# Reshaping a minibinder against a spider protein

Our target is the Rho termination factor N-terminal domain-containing protein from Araneus ventricosus.

Target sequence: MTFLAKHRKEELIALADDMGIEISSNDKKIDICKKVKDSPDFEVEFVRGCLEEIVKQREELKAQAEAAELKRTEALRQERKIELEKMRISNAAEVNSVASPEVKIPKIGSV

Starting minibinder: QMTKEQRREFFRQLLNIFREYPEPEFRREFAKLMGEYSIRGRADAAAFQRKINALKAQAAKAQ

This is the structural model for those sequences.
């Protein structure tokens, strides 16, 4: 009982969902703990292990999501940098094209 | 998606596996698989079952 009470309500809901226990939106944390403990499938060592892993996996998933967001933000920044470089190359080619006709010396119309 | 009764039956099956393999190393790895299934892997129950079967096979060889 006491180890269940130390966990977050959302973690206990995840455990109860895995156990197939009905949880009402009106259930308080203590109600959820009671339903879990009263389940015929409740065994202290097994349930404790499940909760500990639920907590670990949730934290790892959160950290992965944060890392993925940072990677996505950096990828967008690099993509913008590449687009700006493409614009510089295009502008440089356009300037050369314009300067080429203006520098051209009038030719005699011979072939 | 599993019904509540399917989840309850599946949990009971997992509890039976837990009881069958008392070795601390097995139970630690088994708990990791359960956490993954609970949070990430519910959409791919077959992959989860394959991982459980592999773990059971490792435990049988170590004995």

Every structure and outcome here is computed rather than measured, by predicting each complex and scoring its interface.

## 1. Leu14→Tyr, Phe18→Asn

We begin in the binder's first helix with Leu14→Tyr and Phe18→Asn, and predicted affinity decreases sharply. Both original side chains rest against target Phe46, with Phe18 also reaching target Glu45. The mutant cannot be placed reliably. Perhaps small, polar asparagine covers the target's ring poorly, but either substitution could be responsible.

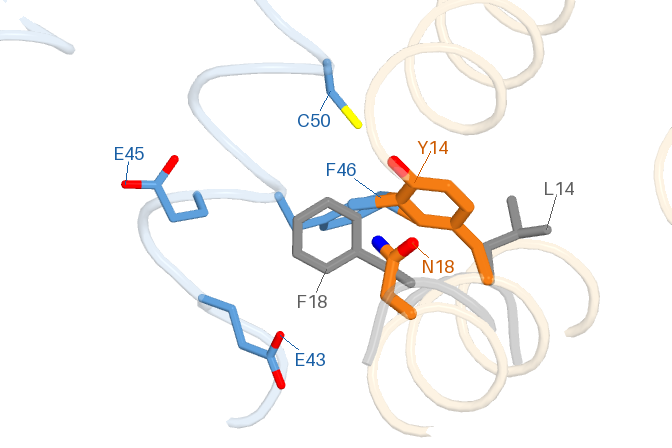
Phe18→Asn and Leu14→Tyr, with old side chains gray, new ones orange, and target Glu43, Glu45, Phe46 and Cys50 blue. Throughout, dashed lines are the polar contacts of just the one model drawn; the description keeps to bonds found in a majority of the models.

## 2. Lys32→Gln, Ser38→Tyr, Ala46→Arg

Next come Lys32→Gln and Ser38→Tyr in helix 2, with Ala46→Arg in helix 3. The mutant scores level with the incumbent, still our starting design. Position 32 loses target Glu53, while Tyr38 keeps serine's hydrogen bond to target Asp18 and adds packing there. Binder position 46 makes no lasting contact either way. Gains and losses may cancel, and we keep nothing.

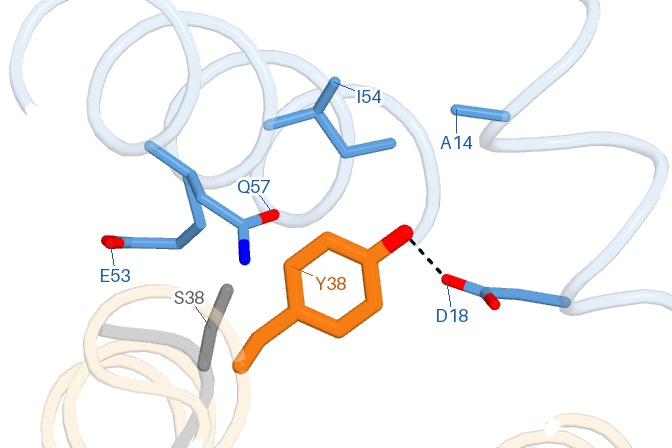
Ser38→Tyr near target Ala14, Asp18, Glu53, Ile54 and Gln57, with the old binder overlaid on the new pose.

## 3. Glu36→Gln

Glu36→Gln removes a negative charge from helix 2, and predicted affinity is essentially unchanged. A glancing contact with target Gln57 disappears. As the pose shifts, binder Arg40 gains a salt bridge to target Asp18, but binder Met34 leaves target Cys50. The incumbent stays.

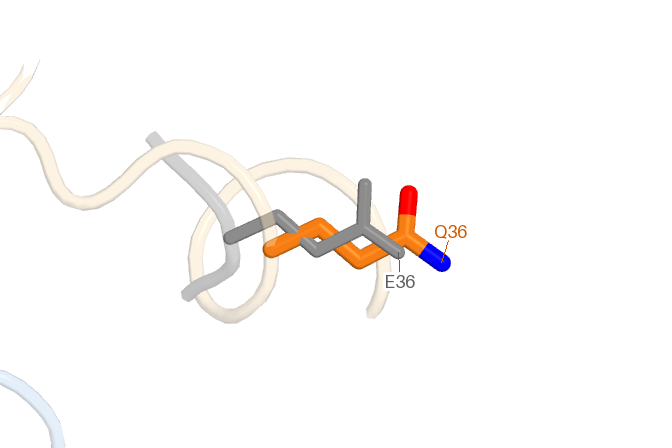
Glu36→Gln, with the old binder overlaid on the new pose and no target residue near enough to draw.

## 4. Arg12→Val, Leu15→Pro, Gly35→Asp

Now take Arg12→Val, Leu15→Pro and Gly35→Asp. Together they are expected to hurt badly. In the incumbent, Arg12 forms a salt bridge with target Asp41, and Leu15 nestles against target Asp41, Glu43 and Phe46. With no dependable pose, we have only suspects: a lost charge pair, proline disrupting helix 1, and an acid introduced near target Glu53.

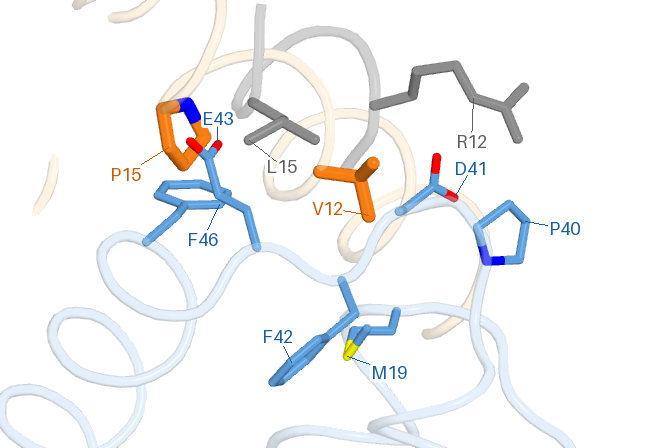
Leu15→Pro and Arg12→Val overlaid on the earlier pose, beside target Met19, Asp41, Glu43 and Phe46.

## 5. Phe18→Arg, Ala59→Ile

With Phe18→Arg and Ala59→Ile, the mutant scores below the incumbent. Its placement is uncertain. Binder Ala59, in helix 3, has no stable contact to lose, so suspicion falls on exchanging the ring beside target Phe46 for a flexible, charged chain.

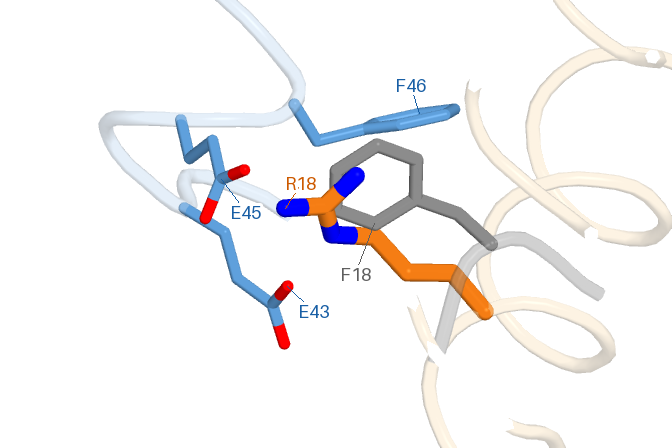
Phe18→Arg beside target Glu43, Glu45 and Phe46.

## 6. Leu15→Tyr, Arg40→Phe

What about Leu15→Tyr with Arg40→Phe? The modelled interaction gets weaker, and no trustworthy pose emerges. Binder Arg40 only grazes target Leu61, whereas binder Leu15 sits centrally against target Phe46. Tyrosine may be too bulky there, though this pair cannot establish that.

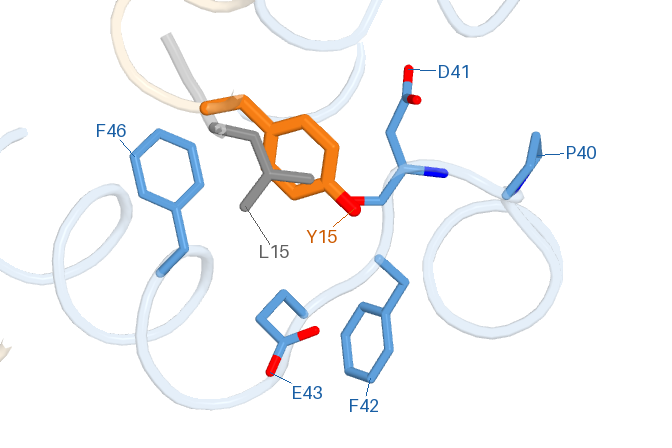
Leu15→Tyr among target Pro40, Asp41, Phe42, Glu43 and Phe46.

## 7. Phe18→Arg, Arg27→Lys, Gly35→Ala

Here Phe18→Arg joins Arg27→Lys and Gly35→Ala, and the combination is inferior by the score. The pose is unresolved, so we cannot tell whether lysine preserves Arg27's salt bridge to target Glu45. Both mutants carrying Arg18 fall behind, suggesting that nearby acids do not compensate for lost aromatic packing.

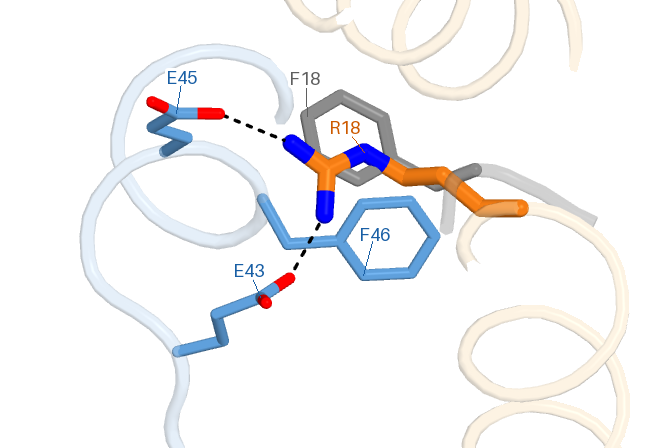
Phe18→Arg with target Glu43, Glu45 and Phe46.

## 8. Phe18→Tyr, Gly35→Tyr

Two tyrosines arrive together, Phe18→Tyr and Gly35→Tyr. Predicted affinity increases greatly, and both enter the new incumbent. Tyr18 keeps a ring against target Phe46 and touches target Glu43 instead of Glu45. In helix 2, where glycine merely skims the surface, Tyr35 leans on target Lys56.

The pose also shifts, and binder Arg8 now hydrogen-bonds to the backbone of target Asp17. The gain could come from either ring or from this reseating.

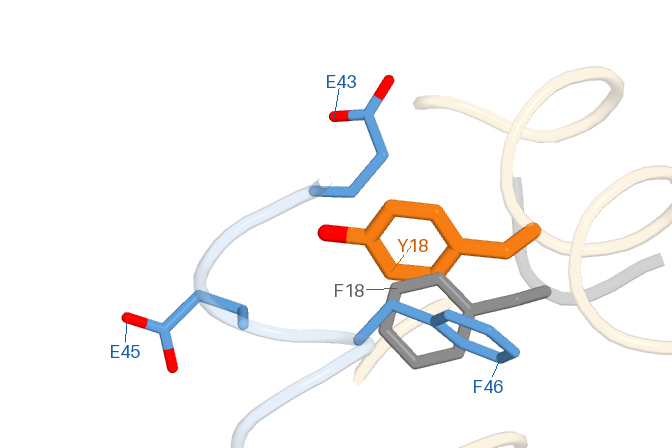
Phe18→Tyr beside target Glu43, Glu45 and Phe46.

## 9. Leu15→Asp, Phe30→Leu, Met34→Asn

On that background, Leu15→Asp, Phe30→Leu and Met34→Asn make the modelled interaction much weaker. Asp15 still meets target Phe46, but brings negative charge close to target Asp41 and Glu43, making repulsion a likely contributor. In the shifted pose, Leu30 contacts target Phe46, while position 34 leaves that ring for target Cys50.

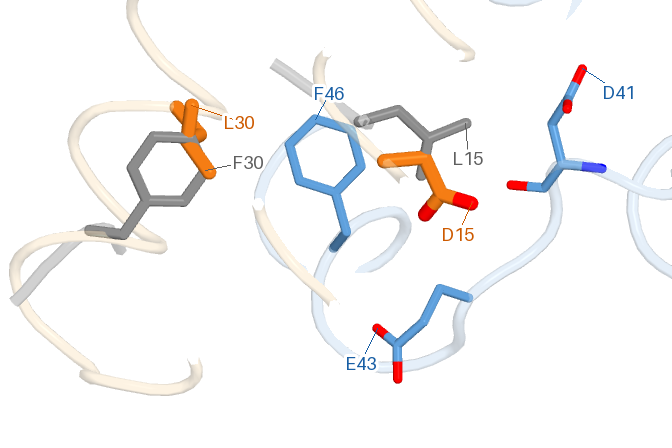
Leu15→Asp and Phe30→Leu near target Asp41, Glu43 and Phe46.

## 10. Phe11→Leu

Consider a lone substitution in helix 1, Phe11→Leu. It scores far below the incumbent. Phenylalanine spans target Asp18, Met19, Phe46 and Cys50, while leucine retains only Asp18. This time we can assign the loss to one position. Hydrophobicity alone seems insufficient without the ring's reach and flat face.

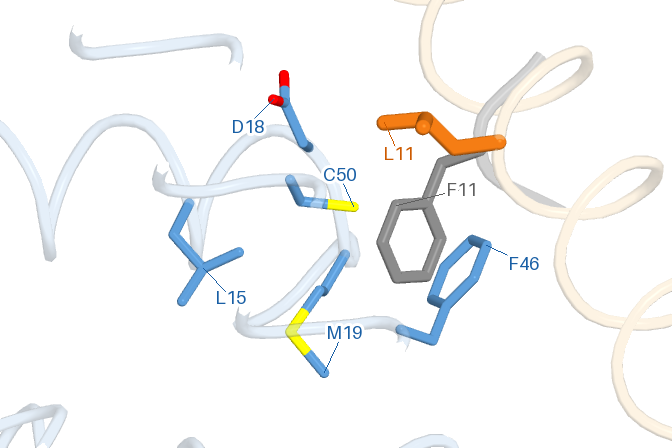
Phe11→Leu among target Leu15, Asp18, Met19, Phe46 and Cys50.

## 11. Phe11→Gly, Tyr18→Lys, Ile39→Tyr

Combine Phe11→Gly, Tyr18→Lys and Ile39→Tyr, and predicted affinity decreases steeply. No convincing arrangement is found. Binder Ile39 has no persistent contact in the incumbent, so the likelier cause is removing both of those helix 1 rings from target Phe46. Glycine may also loosen the helix.

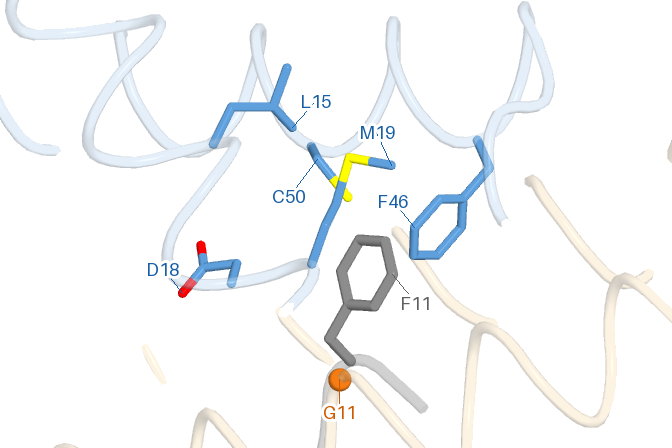
Phe11→Gly among target Leu15, Asp18, Met19, Phe46 and Cys50.

## 12. Tyr18→Met

Tyr18→Met, by itself, is expected to hurt. Methionine still reaches target Phe46, but the contact with target Glu43 goes and the binder adopts a different pose. A rigid ring may hold this edge of the interface better than a flexible chain.

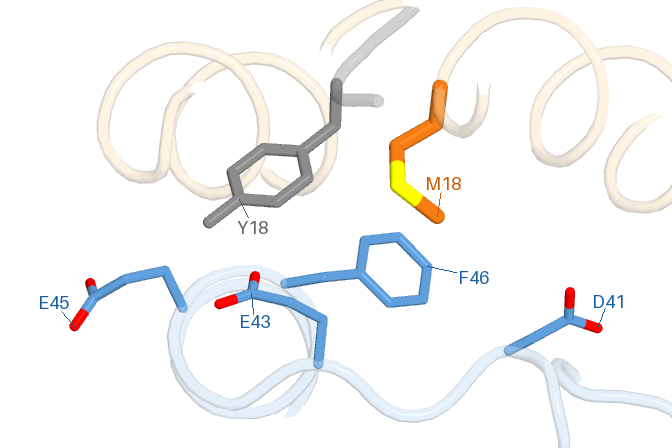
Tyr18→Met near target Asp41, Glu43, Glu45 and Phe46.

## 13. Leu15→Tyr, Met34→Asn, Ser38→Glu

The mutant with Leu15→Tyr, Met34→Asn and Ser38→Glu is far inferior by the score. Lacking a reliable pose, we reason from the incumbent. Its Leu15 and Met34 both touch target Phe46, and added bulk or polarity could disturb that packing. Binder Glu38 might also be repelled by target Glu53 and Glu60, which serine brushes.

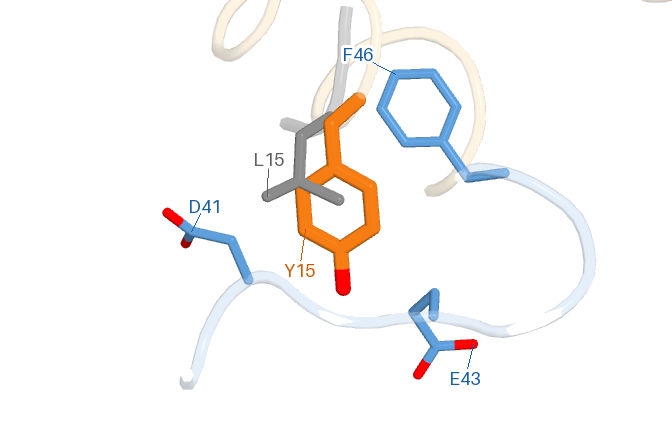
Leu15→Tyr beside target Asp41, Glu43 and Phe46.

## 14. Lys4→Arg, Leu14→His, Tyr35→Ala

Now we have Lys4→Arg, Leu14→His and Tyr35→Ala. The modelled interaction gets stronger, and all three are carried forward. Arg4 adds a salt bridge to lysine's contact with target Asp17, and His14 stays against target Phe46. Ala35 lies against target Gly49 and Glu52, with a backbone hydrogen bond to target Lys56.

A small side chain may let helix 2 settle closer, though we cannot apportion credit. Tyr35, at least, is dispensable in this company.

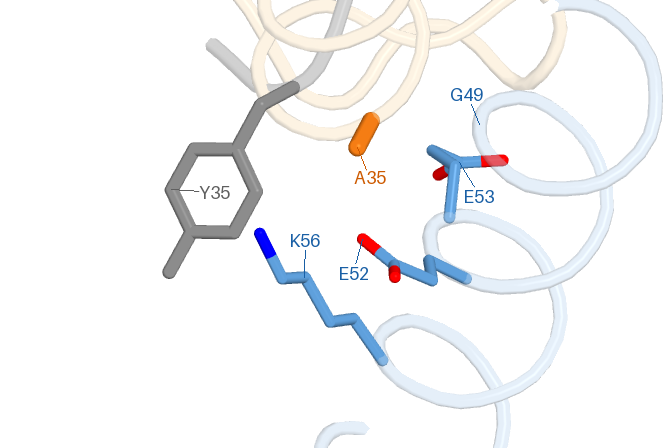
Tyr35→Ala near target Gly49, Glu52, Glu53 and Lys56.

## 15. Tyr37→Phe

Tyr37→Phe removes a hydroxyl from helix 2. This mutant scores above the incumbent and replaces it. Neither ring contacts the target consistently. Elsewhere, binder Arg4 gains a salt bridge to target Glu22, but the contacts do not explain how position 37 produces the improvement.

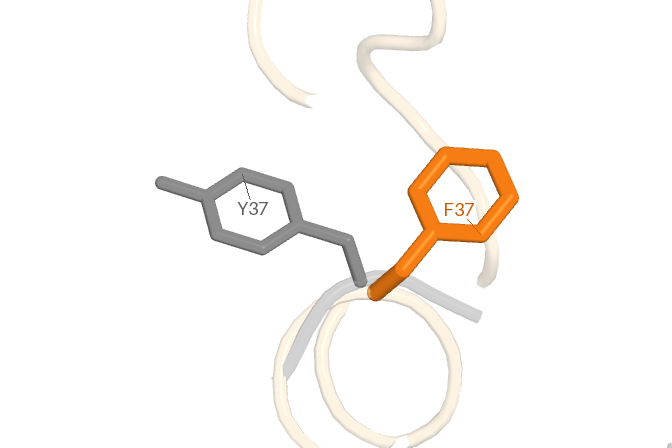
Tyr37→Phe, with the old binder overlaid on the new pose and no target residue near enough to draw.

## 16. Phe11→Tyr, Leu15→Tyr

With Phe11→Tyr and Leu15→Tyr, predicted affinity decreases greatly. Yet both tyrosines gain hydrogen bonds to the target backbone, Tyr11 at Asp41 and Tyr15 at Pro40. The pose shifts, position 11 loses target Val47, and binder Arg7 loses its hydrogen bond to the backbone of target Asp17. Perhaps accommodating the hydroxyls and extra bulk costs more than the new bonds repay.

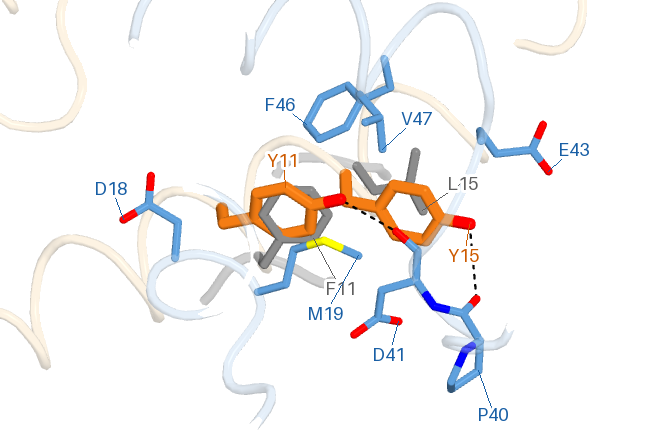
Phe11→Tyr and Leu15→Tyr among target Asp18, Met19, Pro40, Asp41, Glu43, Phe46 and Val47.

## What this target wants

The best design is mutant 15, which scores far above the start and carries Lys4→Arg, Leu14→His, Phe18→Tyr, Gly35→Ala and Tyr37→Phe. Its interface is predicted with confidence.

Final sequence: QMTREQRREFFRQHLNIYREYPEPEFRREFAKLMAEFSIRGRADAAAFQRKINALKAQAAKAQ

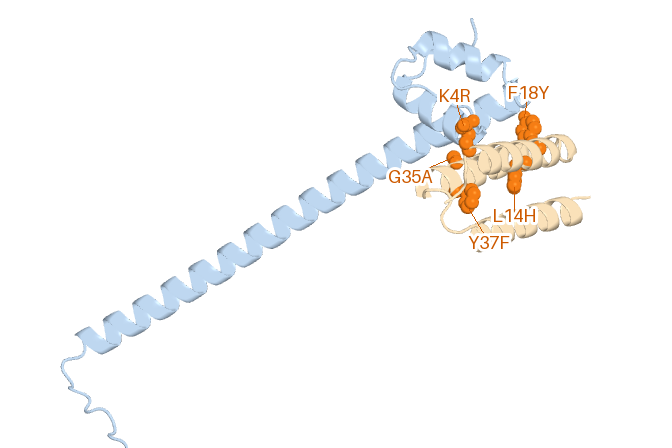
The whole final complex, with the target pale blue, the binder pale orange and side chains changed from the start as orange spheres.

The predictions favor a hydrophobic cluster around target Phe46. On the binder, that means phenylalanine at 11, leucine at 15 and an aromatic ring at 18, supported by Phe30 and Met34. The evidence is cleanest at 11 and 18, where single substitutions isolate the effect.

Around that core, the favored design meets acids with arginines: binder positions 4, 7, 12 and 42 engage the target's Asp17, Asp18, Glu22 and Asp41 between them. Small Ala35 and hydrophobic Ile39 on the binder lie against target Ile54.

The predictions argue against shrinking binder position 11 or removing the ring at 18. They also disfavor aspartate, proline and tyrosine at 15, although each appears only alongside other substitutions. Above all, they favor preserving the core's fit over adding hydrogen bonds within it.